The target is a nucleotidyltransferase from Flammeovirga.

Target sequence: MDNFKELRWRERFQDLSKSFNKLEVALKRDHSDEIIRAGIIQFFEMTFELSWKTLKDYLESEGYEVKSPRATIQQAYQISVIKEGHQWIDALNKRNLMAHTYDEDLSLEAIHLIEKEYILLLRDLIKFFENEQ

Starting minibinder: SLEDALFIVEMFIDFMPDFIRRNLGDDDDDYFFDDDDDDDDDDDDPDGDDDYFPDDSAAFLVSDYLYKKNWFSSRFKRLKAQQ

The predicted pose of the binder on its target:
Amino acid sequence: MDNFKELRWRERFQDLSKSFNKLEVALKRDHSDEIIRAGIIQFFEMTFELSWKTLKDYLESEGYEVKSPRATIQQAYQISVIKEGHQWIDALNKRNLMAHTYDEDLSLEAIHLIEKEYILLLRDLIKFFENEQ
Amino acid sequence: SLEDALFIVEMFIDFMPDFIRRNLGDDDDDYFFDDDDDDDDDDDDPDGDDDYFPDDSAAFLVSDYLYKKNWFSSRFKRLKAQQ
Repeated sequence: MDNFKELRWRERFQDLSKSFNKLEVALKRDHSDEIIRAGIIQFFEMTFELSWKTLKDYLESEGYEVKSPRATIQQAYQISVIKEGHQWIDALNKRNLMAHTYDEDLSLEAIHLIEKEYILLLRDLIKFFENEQ
Repeated sequence: SLEDALFIVEMFIDFMPDFIRRNLGDDDDDYFFDDDDDDDDDDDDPDGDDDYFPDDSAAFLVSDYLYKKNWFSSRFKRLKAQQ
């Protein structure tokens, strides 16, 4: 009966996987167009949101109490669910910047980081959850 | 290209309504809307600066979706006109 968080993280993981796939598809397109760049950023924001919420539900199903994205990332690092804690915090900061500011230079920098760094963080987390299913 | 732009717009339109519907009313997602939501114009809390999120209320999510849908549609129309 006390597995509501476990059921919830498994369901949310399915949505995370769908959003990640859309992000990967968007990243393969030509980034010279503002519509494609906006799409990449939109799907990154959704995928990142789903990733930390899935992680939160997972940690709570394991008996941990976390209430914020930063606390969730820190706890996940402490128990070795994720390995690049500093990169995850950098991704959190960048995602928060994108939510409050539109700036073409920040958009281009964000696309570069998503493509070269953050996609790997998300992929590794998805692999972790696949092994936990 | 116009094909790539259309693909992105269609992907957004198809995905976002289902995403919003499934994520409305999450009990655990109200982390700073009710408990710590103060009206600080200058959010200068050094310990919590990185933990804020957009408002998750149903009205905000729908309004945000409609704004973004209009943004994508208008930019796609401009791109198409440039063909």

Every structure and every effect on binding described here is a computed prediction, not a measurement.

Binder Ala5 rests against target Ile35, while binder Tyr65 has no lasting contact. What happens with A5Q/Y65F?

Result: The variant is a better predicted binder and becomes the working design. The pose shifts, Gln5 hydrogen-bonds to target Asp33, and Phe65 lies against target Glu45 and Met46. Either substitution could be responsible.

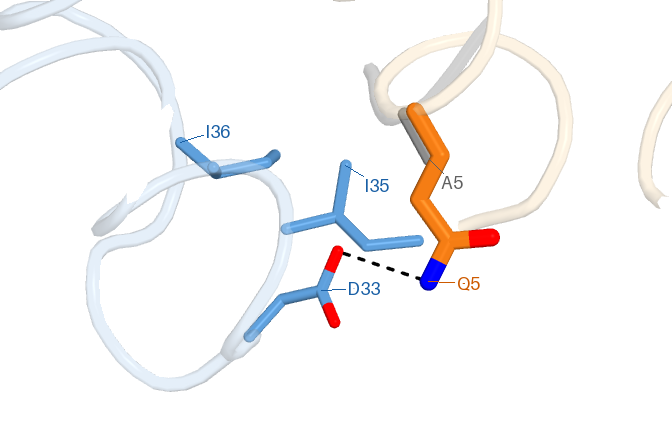
A5Q with target Asp33, Ile35 and Ile36; close-ups show old side chains in gray, new ones in orange and target residues in blue. Only one of the repeated predictions is pictured each time, with dashes for its possible hydrogen bonds; a bond that most other predictions lack is treated as absent in the text.

Binder Phe33 sits in a loop without steady target contact, and binder Arg75 leans on target Ile35. How does F33Y/R75E fare?

Result: It is expected to be a much stronger binder, and both substitutions are kept. Tyr33 still has no steady partner and Glu75 only grazes Ile35, so the contacts do not explain the gain.

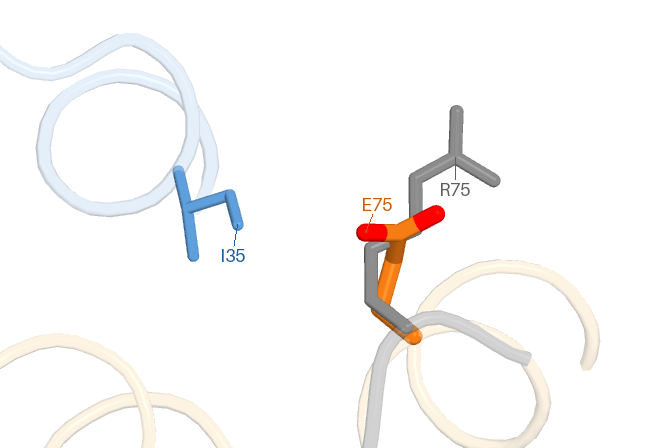
R75E beside target Ile35.

Binder Phe19, in the first helix, covers target Met46, Glu49 and Leu50. What does F19A do?

Result: Alanine makes a poorer predicted binder and is not adopted. It reaches only Met46, suggesting that this largely hydrophobic patch needs a bigger side chain.

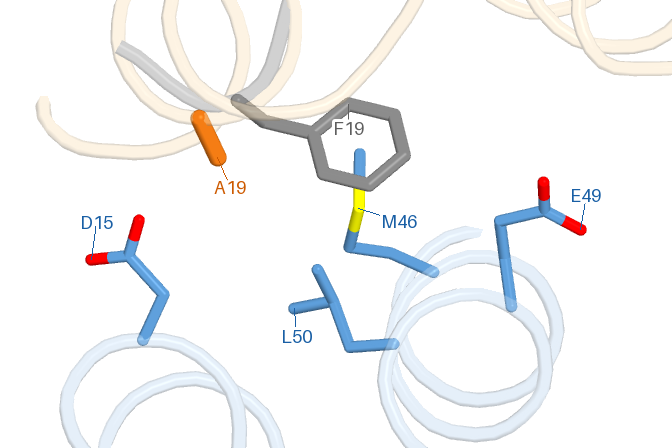
F19A with target Asp15, Met46, Glu49 and Leu50.

Binder Arg22 forms a salt bridge with target Asp15. What follows from R22S?

Result: This step is expected to give a much weaker binder, so arginine stays. Ser22 hydrogen-bonds to Asp15, but neighboring Asn23 loses contacts with target Arg12 and Leu50. A short, neutral side chain apparently cannot replace the long, charged one.

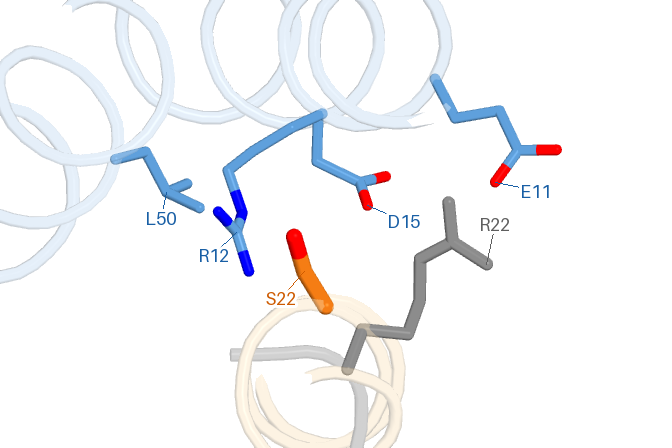
R22S with target Glu11, Arg12, Asp15 and Leu50.

Binder Gln5 touches target Asp33 and Ile35, while binder Phe72, in the second helix, lies over target Ala38, Gly39 and Gln42. What about Q5Y/F72I?

Result: The pair yields a far poorer predicted binder, with no reliable pose, and is dropped. Branched isoleucine may fit that shallow surface less well than a flat ring, though Tyr5 could also be the cause.

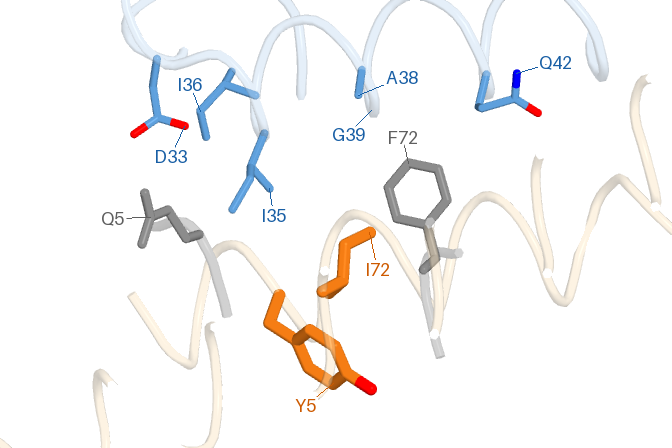
Q5Y/F72I laid onto the earlier pose, with target Asp33, Ile35, Ile36, Ala38, Gly39 and Gln42.

Binder Phe7 meets target Val25 and Arg29, and the binder's loop residue Tyr31 meets target Trp52, Ser68 and Pro69. What is the effect of F7Y/Y31T?

Result: The variant is expected to be a weaker binder and is set aside. Tyr7 keeps both partners, whereas Thr31 merely brushes target Lys56 and Lys67. Lost aromatic packing at position 31 is a plausible cause, but it is not tested alone.

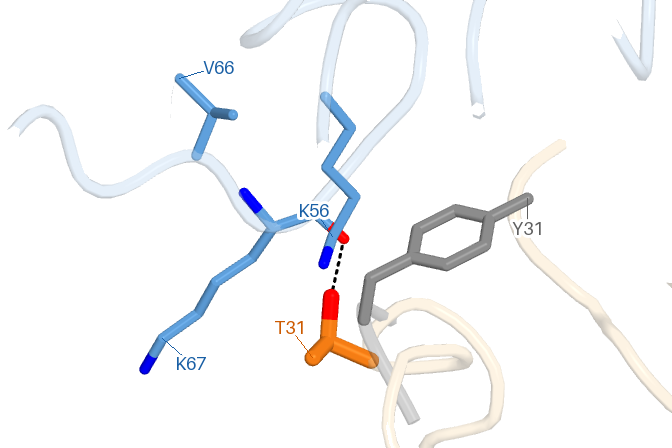
Y31T with target Lys56, Val66 and Lys67, the old binder laid onto the new pose.

Binder Met11 fits against target Lys22, Val25 and Phe43, and binder Leu61 against target Arg95. Where does M11L/L61S lead?

Result: It leads to a much poorer predicted binder, and neither substitution is kept. Leu11 misses Val25, and Ser61 has no stable contact. Methionine's flexible reach may matter, as may the hydrophobic bulk at position 61.

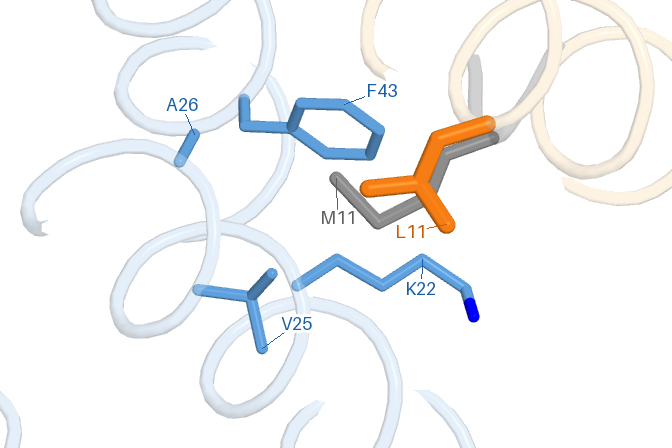
M11L with target Lys22, Val25, Ala26 and Phe43.

Binder Phe72 still covers target Ala38, Gly39 and Gln42. What does F72P do on its own?

Result: The proline variant is expected to be a far weaker binder and cannot be placed with confidence, so phenylalanine remains. Proline removes the aromatic face and a backbone hydrogen-bond donor, so it probably costs both packing and helix stability.

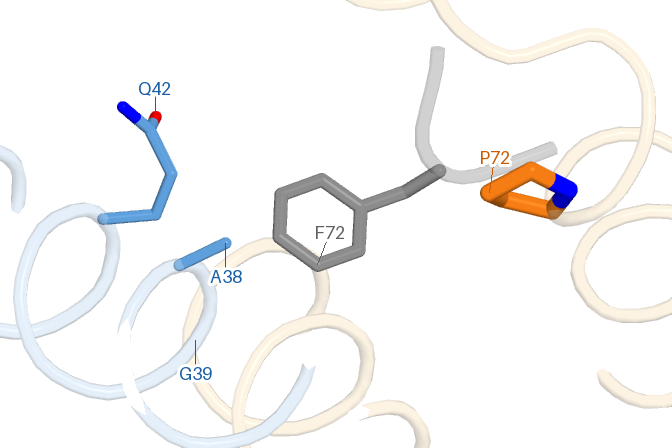
F72P laid onto the earlier pose, with target Ala38, Gly39 and Gln42.

Binder Phe65 contacts target Glu45, Met46 and Glu49, and binder Lys68 lies along target Gln42. How does F65E/K68H compare?

Result: A far poorer predicted binder emerges, without a dependable pose, and the working design stands. Glu65 would put negative charge near two target glutamates, a likely source of repulsion, although His68 may contribute.

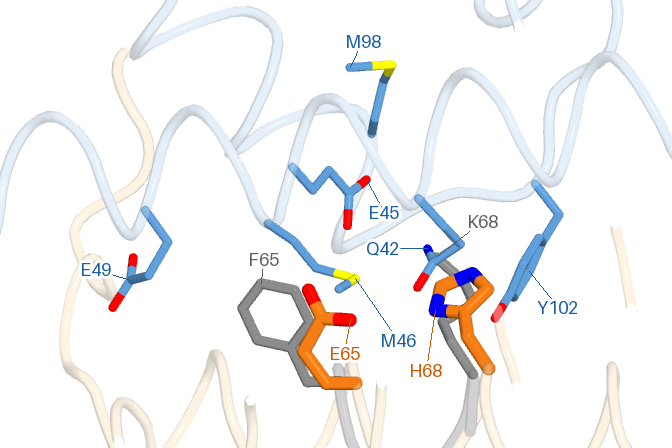
F65E/K68H with target Gln42, Glu45, Met46, Glu49, Met98 and Tyr102.

Binder Phe12 presses on target Gln42, Phe43 and Met46. What comes of F12L?

Result: Leucine is expected to make a stronger binder and enters the working design. It keeps Gln42 and Phe43 and trades Met46 for Gly39, while binder Ile8 also reaches Gly39 and binder Met16 reaches Gln42. The smaller hydrophobic side chain may let the helix settle more snugly.

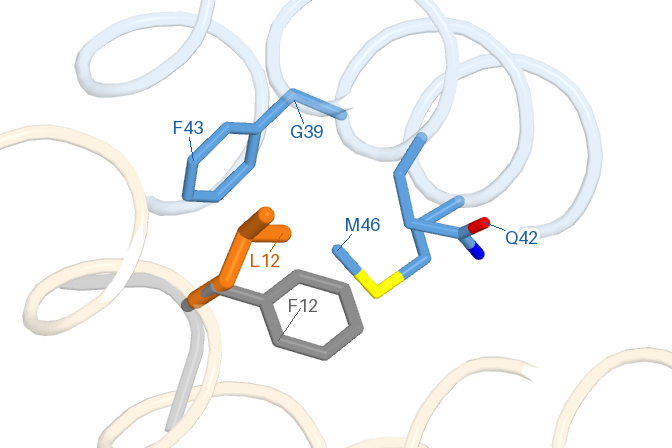
F12L with target Gly39, Gln42, Phe43 and Met46.

Binder Asp35 has no steady contact, while binder Phe65 lies on target Glu45, Met46 and Glu49. What does D35K/F65N bring?

Result: It is about as good a predicted binder, and the working design stays. Lys35 finds no partner, and Asn65 hydrogen-bonds to target Gln42. That bond may offset the lost packing, so a ring at position 65 seems optional.

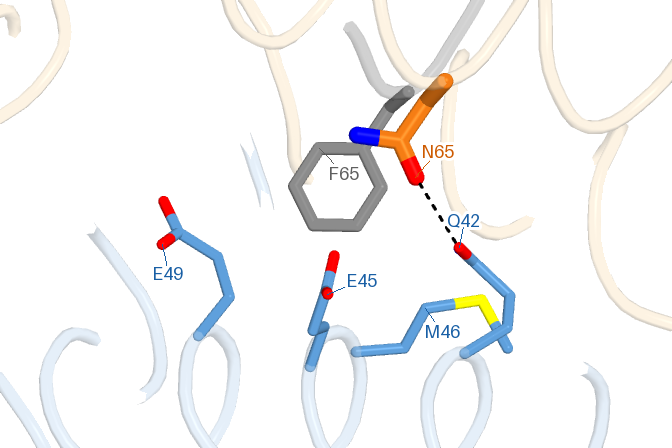
F65N with target Gln42, Glu45, Met46 and Glu49.

Binder Phe7 touches target Val25 and Arg29, and binder Asp56 hydrogen-bonds to target Asn96. How does F7D/D56N turn out?

Result: Expected binding hardly moves, and the pair is not kept. Asp7 gives up Val25 but forms a salt bridge with Arg29, perhaps an even exchange. Asn56 only skims target His100.

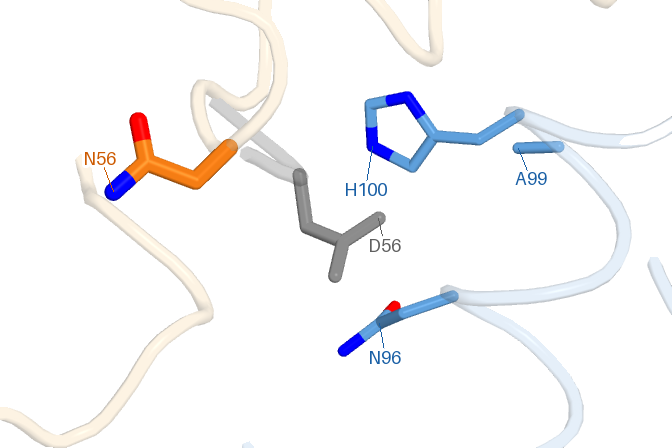
D56N with target Asn96, Ala99 and His100.

Binder Asp4 makes a salt bridge with target Arg29, whereas binder Asp36 has no regular partner. What happens with D4E/D36F?

Result: The variant is a comparable predicted binder and is left aside. Glu4 has only glancing contact with target Arg29, Asp30 and Ile36, and Phe36 has no steady contact. The salt bridge appears dispensable in this pairing.

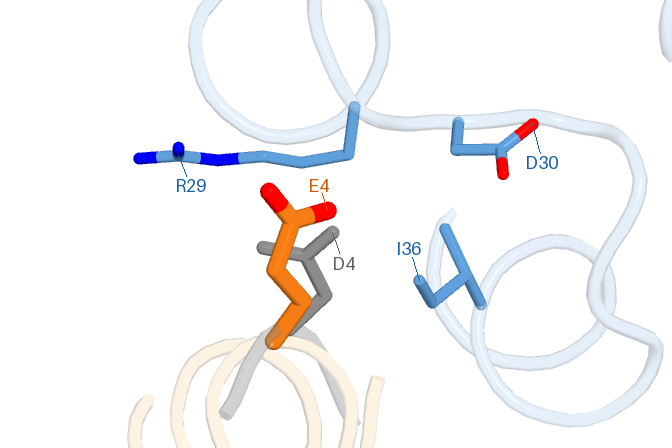
D4E with target Arg29, Asp30 and Ile36.

Binder Asp35 remains without a lasting target contact. What does D35S do?

Result: Predicted binding is essentially unchanged, and aspartate stays. Serine makes no steady contact either, as fits a loop position outside the interface.

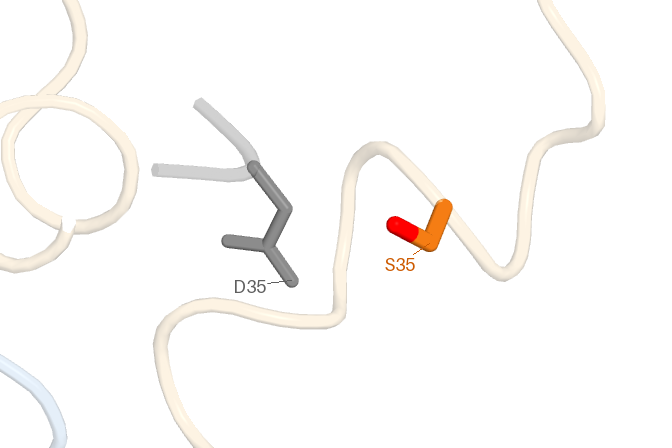
D35S with the old binder laid onto the new pose and no target residue near enough to draw.

Binder Gln5 hydrogen-bonds to target Asp33 and rests on target Ile35 and Ile36. What is the effect of Q5E?

Result: It is expected to be a similar binder, so glutamine is retained. Glu5 loses the hydrogen bond and brings like charge near Asp33, yet still lies against Asp33 and Ile35. The hydrogen bond probably contributes little.

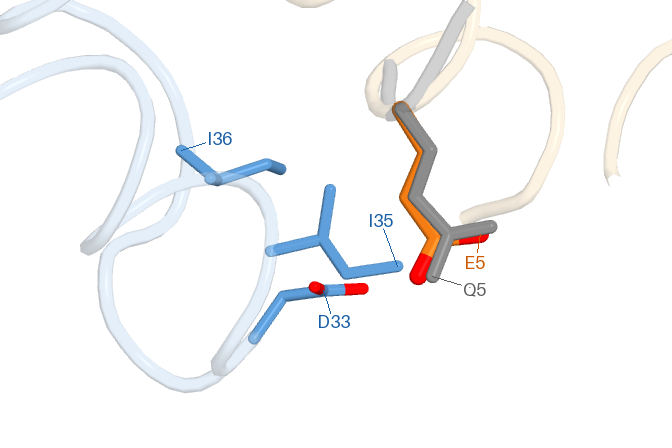
Q5E with target Asp33, Ile35 and Ile36.

Binder Phe19 spans target Met46, Glu49 and Leu50. Binder Asn23 touches target Leu50 and hydrogen-bonds to target Arg12 and, through backbone, Lys53. How does F19Y/N23W fare?

Result: This is a poorer predicted binder and is not carried forward. Tyr19 keeps the same partners, while Trp23 gives up Arg12 and Leu50, hydrogen-bonds to Glu49 and lies against Lys53. Losing asparagine's contacts may be the cost, though the added hydroxyl at position 19 cannot be excluded.

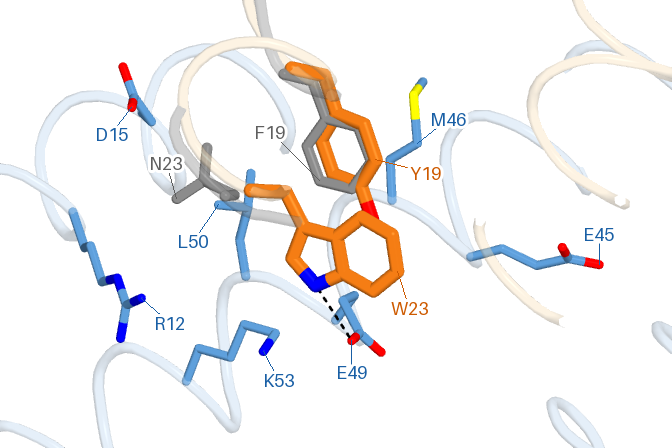
F19Y/N23W with target Arg12, Asp15, Glu45, Met46, Glu49, Leu50 and Lys53.

Binder Phe19 again covers target Met46, Glu49 and Leu50, while binder Leu24 just brushes target Glu49 and Lys53. What about F19G/L24F?

Result: The variant is expected to be a much weaker binder and is discarded. Gly19 has no steady contact, and Phe24 remains marginal. Glycine likely uncovers the patch and loosens the helix, consistent with F19A, although Phe24 may play a part.

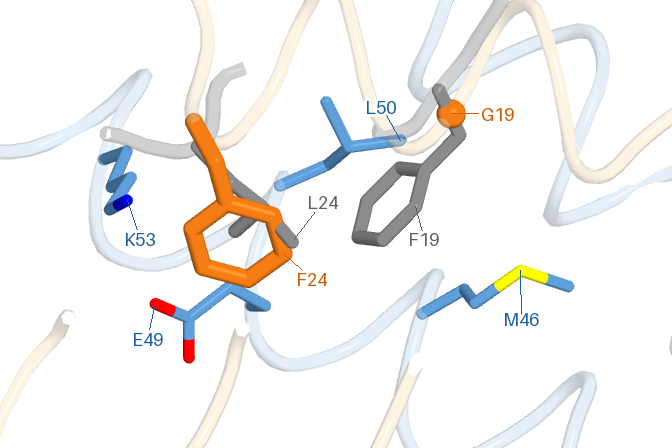
F19G/L24F with target Met46, Glu49, Leu50 and Lys53.

The best design overall carries A5Q/F12L/F33Y/Y65F/R75E. It is a far better predicted binder than the start, with a confidently modelled interface.

Final sequence: SLEDQLFIVEMLIDFMPDFIRRNLGDDDDDYFYDDDDDDDDDDDDPDGDDDYFPDDSAAFLVSDFLYKKNWFSSEFKRLKAQQ

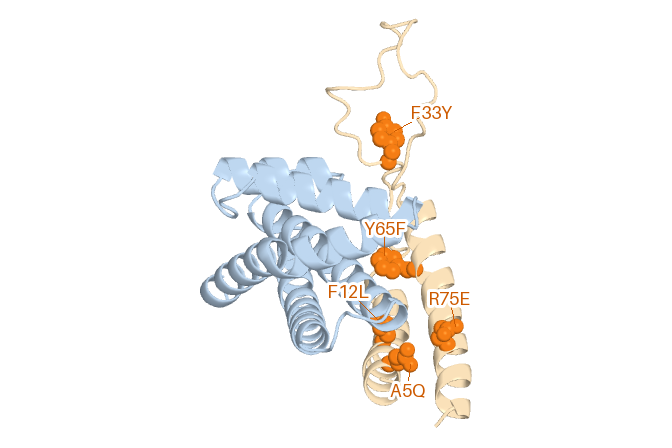
The final complex, with the target pale blue, the binder pale orange and side chains that differ from the start as orange spheres.

The predictions favor a hydrophobic stripe on the binder's first helix, formed by Ile8, Met11, Leu12, Phe15, Met16 and Phe19, against the target surface around Val25, Gly39, Phe43, Met46 and Leu50. Single substitutions support leucine over phenylalanine at position 12, a large ring at 19, and arginine at 22 facing target Asp15. Ile8, Phe15 and Met16 are supported by their contacts alone.

Beyond the stripe, the predictions favor keeping binder Phe72 over target Ala38 and Gly39, and binder Asp26 and Asp28 near target Arg8 and Arg12, though these aspartates are untested. Paired substitutions suggest keeping Met11, Asn23 and Tyr31. Tyr33 and Glu75 are worth retaining together, for reasons the contacts leave unclear, while binder positions 4, 5, 7, 35, 36 and 56 tolerate some variation.

For predicted binding, avoid small side chains at binder positions 19 and 22, proline at 72, and probably negative charge at 65, where phenylalanine or asparagine can serve beside the target's glutamates.